Editing a nanobody against a VapC family ribonuclease

Target, a VapC toxin family PIN domain ribonuclease from Anaerolineales: MKKTLLDSSFLFALINQKDANHAACVAVARDTMLHKTILVTVIPETCYLLHRWLGHGVMRAFIQNLQDPIWQIEQIQPQDWARVDELLTQYADARLDLVDATLVAAAERLNIETILTLDQRDFRLIRPKHVEYFSILPEQK

Starting nanobody: QVQLVESGGGLVQAGGSLRLSCAASGFLFYLSNMYWYRQAPGKEREWVAAIYWDGDSTEYADSVKGRFTISRDNAKNTVYLQMNSLKPEDTAVYYCYVKLGRDYWGQGTQVTVSA

Predicted structure:
């Protein structure tokens, strides 16, 4: 079973049935060979987007589904913050966002090579310590 | 709010058929496994059927295999139980169920099968 981290763009498209990428994200989310991990910092960002664009009811439905054990929720660990600090400094010119930096730090700590995201360009700019580059799903982003 | 509402129960003669429905709301239905349970008077609640979100695969209790079919309509957020060749021992309150960290049950619908 391959470990993956989900970002907010993937989750938003998974939940928004009118999104052009919805079907691709559902197919990835249903793949039982993938272990799906949501970093805690991704949750408020996802909720903000869901509330703003799809309404309070959809945001609440997302929270209900997070209780399903298919979604492993990962916490930020104390050592992640030192790595986040380095990443934000290293990628200051690219204006690397905090949530993305936490995803990179967590991926390095957990030895996770695959990011579930629609923002392929953002993650291709990052050179993580544990692999040459992240694998990105769904592929046709 | 998670909400599950069953319908379609009733009185039927042995050998007959019924179709139960469960309308679901308050969660992402198409990403959830759905279940039917039943409870006969004086007995413990027992599992009847499951339909899984990972390709809509299904499972059944031995006592209902070949007679009952679970299905779902993700566009309508509804799960169904088609019950054929009904027997008096199928008499029970039938419950729709989902587990999302906590157990969520509908109010149930009565099925009564007369000899």

The site is mostly helical, spanning parts of target L14 to T32 and V58 to W71. The binder's CDR1 lies against target L14, I15 and N65, its CDR2 against target A29, R30 and I70, and its CDR3 against target Q64 and Q67. Numbering is sequential along each chain, with no antibody scheme, and residues belong to the binder unless marked as the target's.

All structures and outcomes here are computed, and none is confirmed by experiment. Each step edits the working design, the best so far.

1. Q: Y30 hydrogen-bonds to the backbone of target L14 and rests on target H22; D54 grazes target R30 and T32. Do Y30H and D54E leave binding intact?
A: Yes, they improve predicted binding, and both are kept. H30 retains the bond and meets target I15 and Q17. E54 touches target I70 and forms a salt bridge with target K36, probably thanks to its extra length. Either edit could explain the gain.

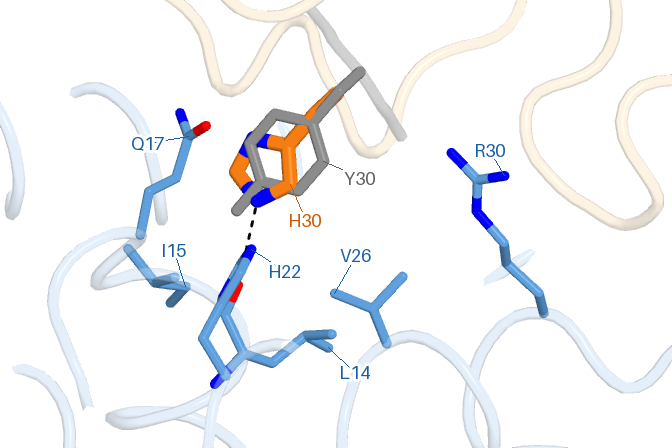
Y30H beside target L14, I15, Q17 and H22, with the old side chain gray, the new one orange and target residues blue. These views use one predicted model apiece and draw its polar contacts as dashes; some don't hold up in repeat predictions, and the text doesn't count them.

2. Q: F27 grazes target A61, Q64 and N65, G55 shares a backbone hydrogen bond with target R30, and K99 brushes target D68. Will F27A, G55Y and K99T let the binder engage more strongly?
A: No, far less strongly in the prediction, and no reliable pose emerges. F27 may support CDR1, or the CDR2 turn may need glycine's flexibility.

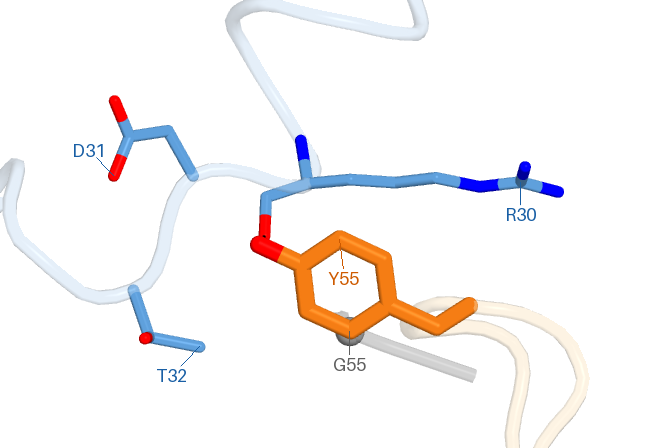
G55Y beside target R30, D31 and T32.

3. Q: G26 skims target A61 and Q64, while H30 and S32 hydrogen-bond to target L14 and N65 respectively. G26I, H30R and S32Q: good idea or bad idea for binding?
A: Bad idea; predicted binding drops sharply. The binder's placement becomes uncertain, perhaps because three larger side chains crowd CDR1.

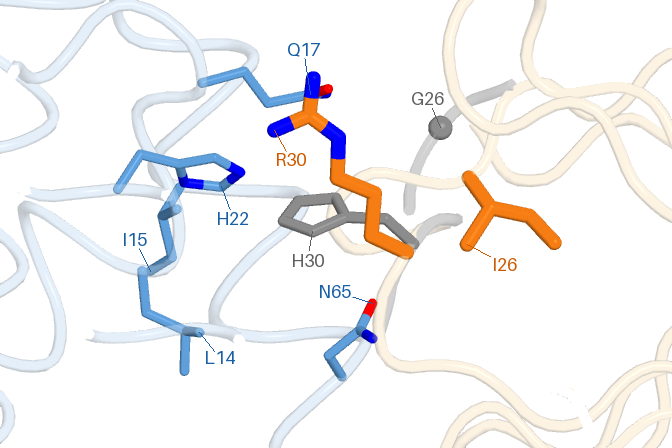
H30R and G26I, laid onto the earlier pose, near target L14, H22 and N65.

4. Q: G26 skims the site, L28 nestles against target I15, A61, F62 and N65, and Y104 hydrogen-bonds to target Q64. Do G26L, L28I and Y104I leave binding intact?
A: No, they severely impair predicted binding. There is no dependable pose to inspect, but leucine may disfavor a backbone shape that G26 allows.

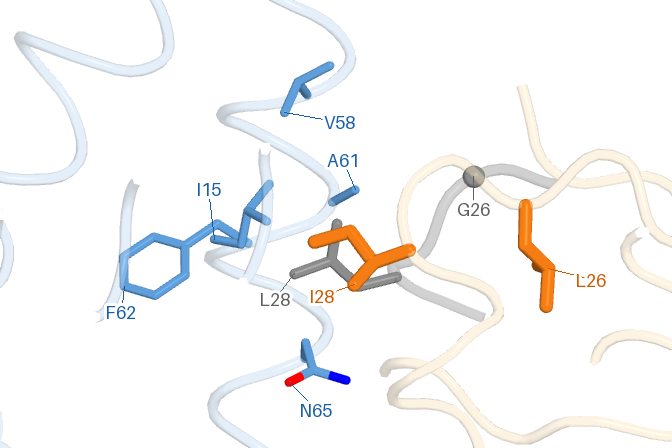
L28I and G26L near target I15, A61, F62 and N65.

5. Q: With L28 and Y104 making those same contacts, will L28I and Y104N strengthen engagement?
A: Yes, modelled binding is stronger, and both join the working design. I28 keeps target A61, F62 and its backbone bond to target N65 but leaves target I15; N104 finds no lasting partner. The contacts do not explain the gain, though it casts suspicion on G26L in step 4.

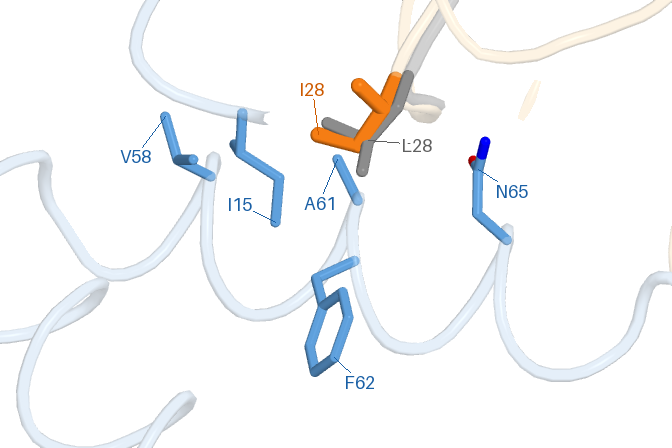
L28I among target I15, A61, F62 and N65.

6. Q: W53 lies across target A29, R30, I70 and W71, and both it and G55 make backbone bonds to target R30. Are W53I and G55S a good idea or a bad one?
A: Bad; predicted binding drops. S55 keeps its bond, but I53 only grazes target R30 and I70, and E54 loses its salt bridge. Isoleucine probably cannot cover tryptophan's broad patch.

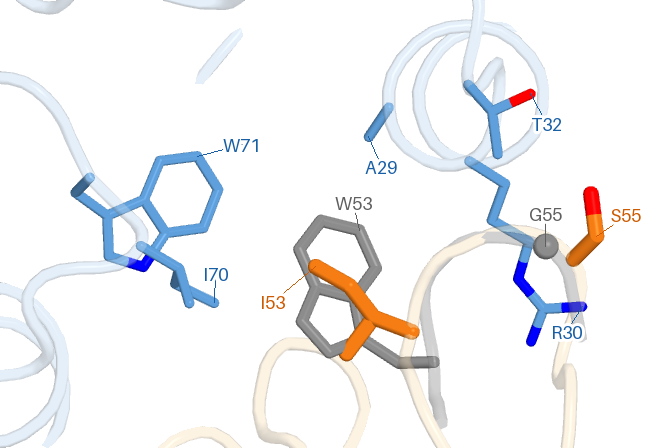
W53I and G55S near target A29, R30, I70 and W71.

7. Q: F27 skims the site, H30 bonds to target L14, and L100 leans on target Q64 and N65. Does binding survive F27V, H30F and L100M intact?
A: No, it is predicted to suffer greatly. V27 and M100 preserve the earlier contacts. F30 touches target L14, Q17 and H22, but its ring cannot donate the hydrogen bond, a plausible cause.

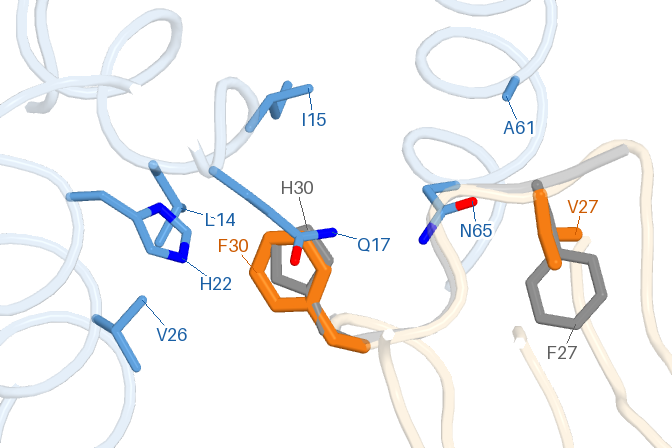
H30F and F27V near target L14, Q17, H22 and A61.

8. Q: W53 covers its broad patch, and L100 meets target Q64 and N65. Will W53Y and L100N give a stronger hold?
A: No, a much weaker one is predicted. Y53 keeps the backbone bond and target I70 but loses target A29 and W71, while N100 retains only target Q64. Lost nonpolar surface is the likely cost.

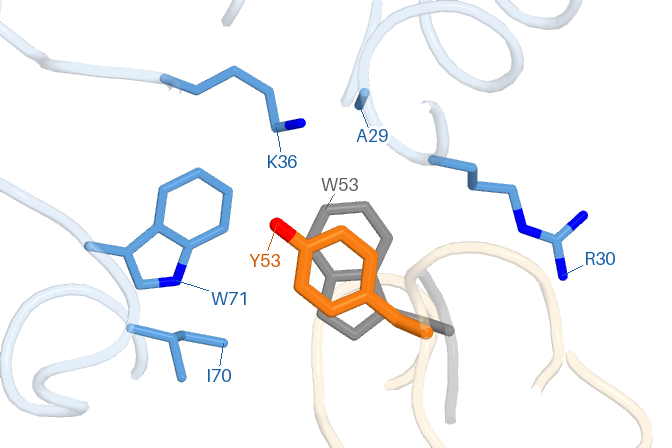
W53Y near target A29, R30, I70 and W71.

9. Q: I28 contacts target A61, F62 and N65, and E54 pairs with target K36. I28L and E54D: good idea or bad?
A: Bad idea; computed affinity falls. L28 regains target I15, but D54 rests on target R30 without the salt bridge. G55's backbone bond and V2's contact with target Q64 also go. Aspartate may be too short to reach the lysine.

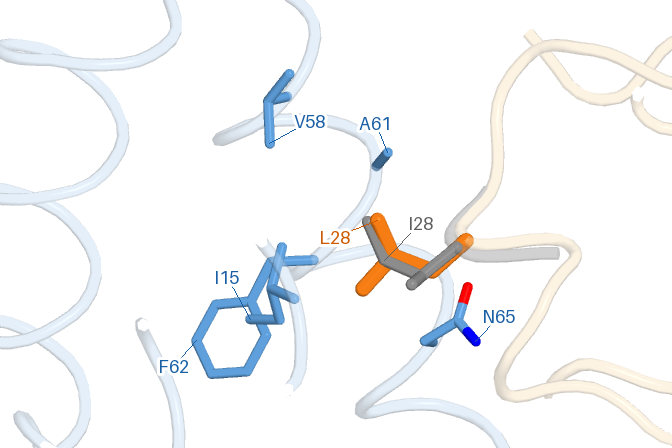
I28L among target I15, A61, F62 and N65.

10. Q: E54 pairs with target K36, and D56 brushes target R30. Do E54F and D56I leave binding intact?
A: No, predicted binding is badly impaired. F54 meets target L14, V26 and R30, with a backbone bond to the last, and I56 also touches target R30. G55 loses its bond and L31 leaves target W71, suggesting that the new bulk displaces the loops.

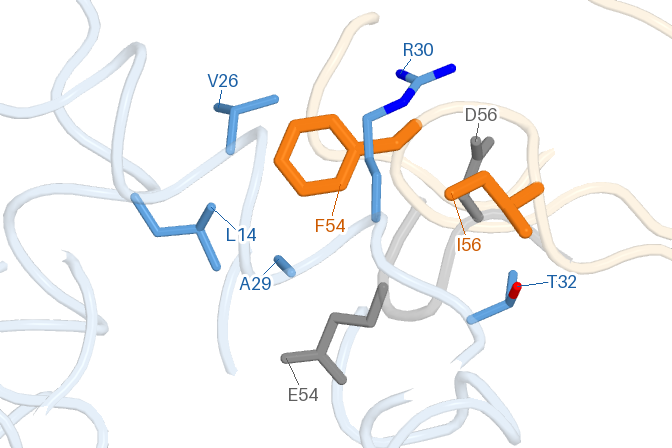
E54F and D56I near target L14, V26 and R30, with the old binder laid onto the new pose.

11. Q: I28 sits against target A61, F62 and N65, and D56 brushes target R30. Will I28R and D56S make the binder engage more strongly?
A: No, far less strongly by the prediction, with no trustworthy pose. A long, charged arginine probably fits poorly in the largely nonpolar patch that I28 occupies.

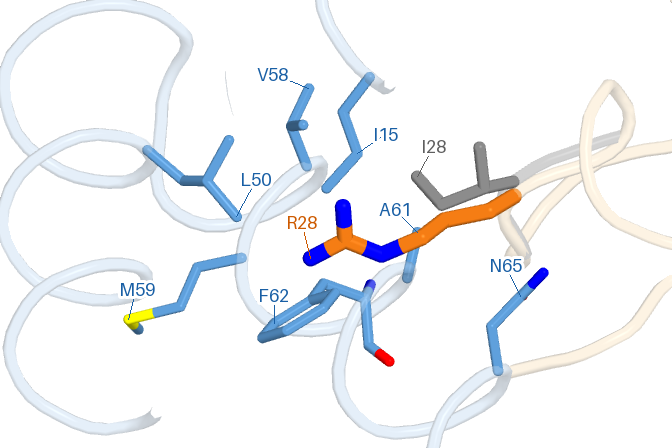
I28R, laid onto the earlier pose, among target I15, V58, A61 and F62.

12. Q: G26 skims target A61 and Q64, and I28 occupies that same patch. G26L and I28V: good idea or bad idea?
A: Bad idea; predicted binding plunges and the pose is unresolved. Valine may underfill the patch, but every replacement of G26 has come with this result, hinting that the glycine matters.

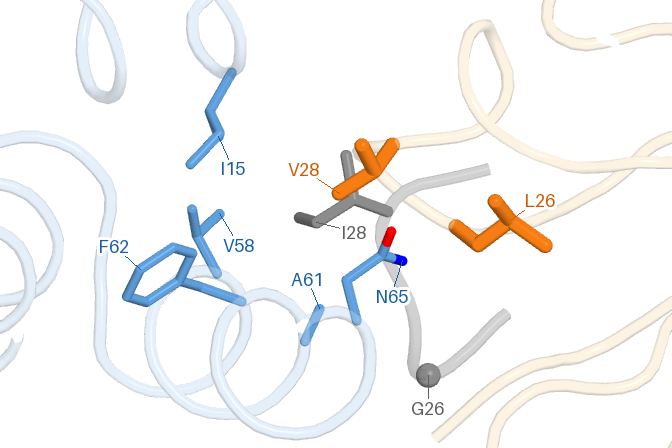
I28V and G26L near target I15, A61, F62 and N65.

13. Q: L100 leans on target Q64 and N65, and G101 grazes target Q67. Do L100Y and G101R preserve binding?
A: No, modelled binding is much weaker. Y100 meets target A61 and Q64, and R101 also meets target Q64. L31 and E54 gain contacts, but I28 loses both its packing and its bond with target N65. A bulkier CDR3 may push CDR1 out of place.

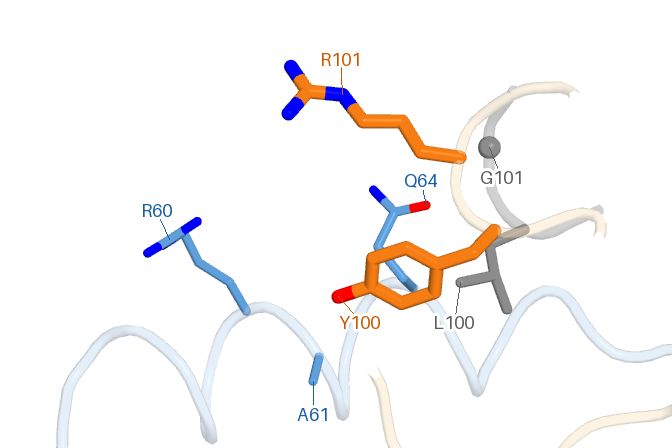
L100Y and G101R near target R60, A61 and Q64, with the old binder laid onto the new pose.

14. Q: E54 pairs with target K36, K99 brushes target D68, and N104 has no regular partner. Will E54L, K99R and N104Y strengthen engagement?
A: Yes, predicted binding is stronger, and all three are kept. L54 trades the salt bridge for packing against target R30 and I70, Y104 bonds to target Q64 again, and R99 still only brushes target D68. The packing and restored bond may outweigh the losses, which include L31's contact with target W71.

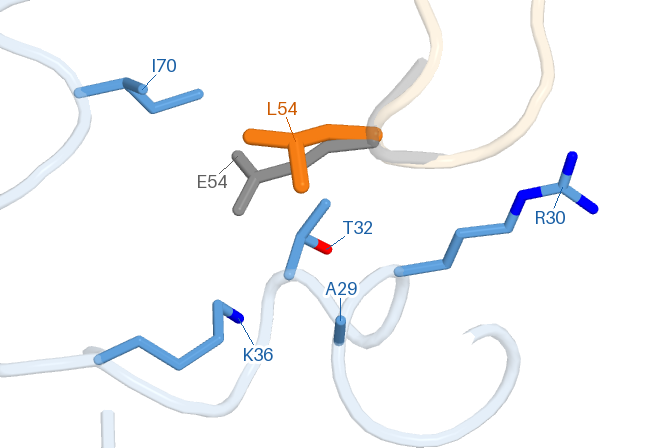
E54L near target R30, K36 and I70.

15. Q: L31 touches target L14 and makes a backbone bond to target N65; D56 now forms a salt bridge with target R30. L31Y and D56H: good idea or bad?
A: Bad idea; expected affinity falls steeply. The binder adopts another pose, with Y31 against target V58 and A61, while H56 hydrogen-bonds to target R30 without the charge pairing. Tyrosine may be too large for leucine's place.

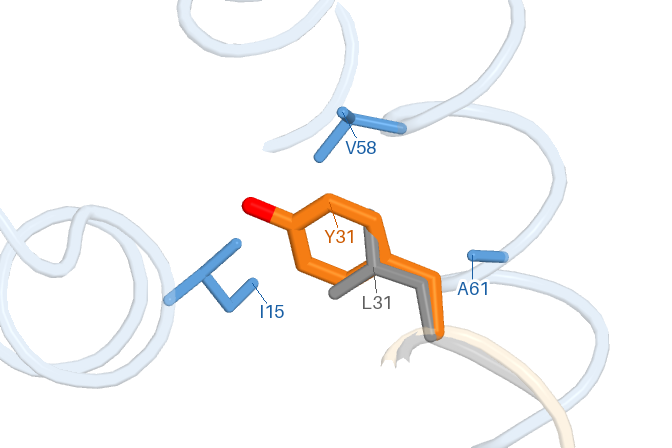
L31Y near target I15, V58 and A61, with the old binder laid onto the new pose.

16. Q: F27 now rests on target Q64, and L31 links target L14 and N65. Do F27G and L31N leave binding intact?
A: No, the predicted loss is large, and the binder cannot be placed reliably. Removing two hydrophobic side chains probably deprives CDR1 of both support and contact.

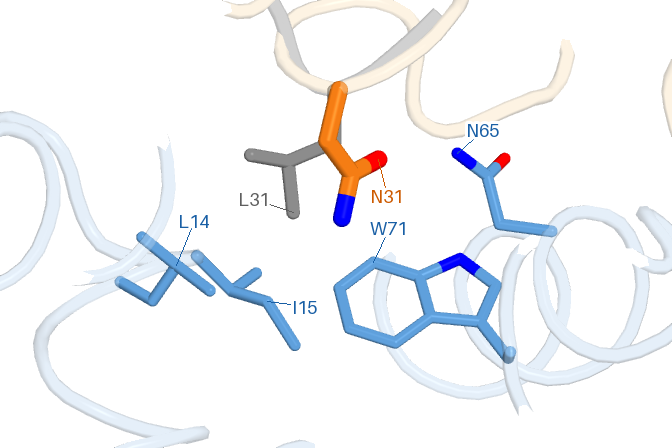
L31N, laid onto the earlier pose, near target L14, I15, N65 and W71.

17. Q: G55 and D56 hold target R30 by a backbone bond and a salt bridge. Will G55Q and D56W tighten binding?
A: No, it is predicted to weaken. W56 still lies against target R30, but Q55 only grazes the target, and both polar links vanish, a likely cause. H30, L31 and W53 also lose contacts.

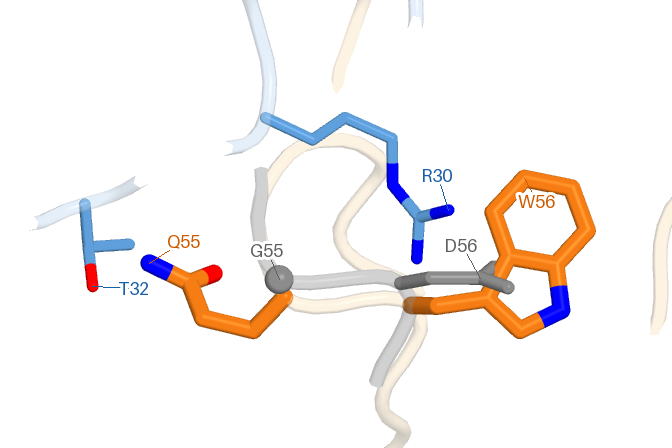
D56W and G55Q beside target R30 and T32.

18. Q: L54 rests on target R30 and I70, G55 bonds to target R30, and R99 brushes target D68. L54E, G55D and R99K: good idea or bad?
A: Bad idea; predicted binding drops. E54 recovers the bridge to target K36, but D55 makes no lasting contact and L31 loses its bond to target N65. Losing glycine may matter, though the two reversions could contribute.

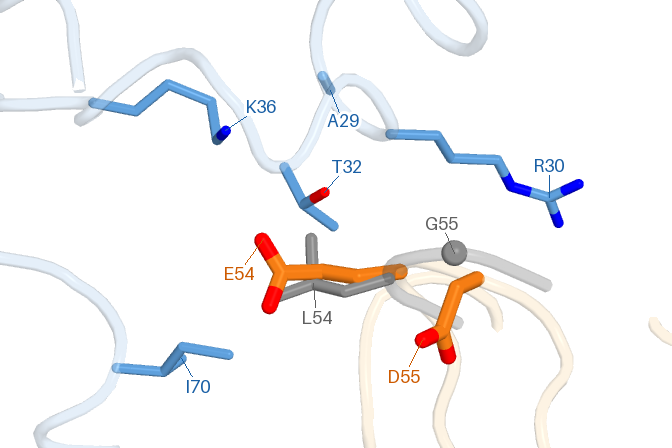
L54E and G55D near target R30, K36 and I70.

The best design is that of step 14, with a confidently modelled interface and far better predicted binding than the start. Its net edits are L28I, Y30H, D54L and K99R.

Final nanobody: QVQLVESGGGLVQAGGSLRLSCAASGFIFHLSNMYWYRQAPGKEREWVAAIYWLGDSTEYADSVKGRFTISRDNAKNTVYLQMNSLKPEDTAVYYCYVRLGRDYWGQGTQVTVSA

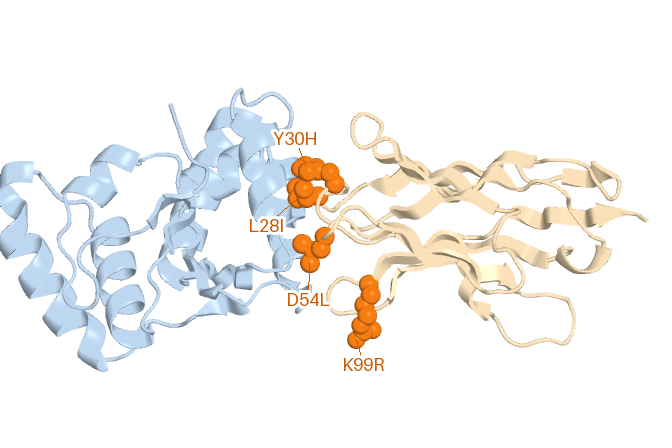
The final complex, with the target pale blue, the binder pale orange and side chains that differ from the start as orange spheres.

Because edits always come in groups, what this target wants at each position is an inference. In CDR1, the predictions favor medium aliphatic side chains: I28 against target I15, A61 and F62, and L31 against target L14. They favor a hydrogen-bonding ring, H30, at the backbone of target L14, with S32 and backbone bonds securing target N65.

In CDR2, they favor the broad ring of W53, leucine or glutamate at 54, and G55 and D56 holding target R30. In CDR3, L100 and G101 fit beside target N65 and Q67, while Y104's bond to target Q64 appears optional. They disfavor replacing the glycines at 26, 55 and 101, shrinking F27 or W53, putting arginine at 28, and making 31 bulky or polar.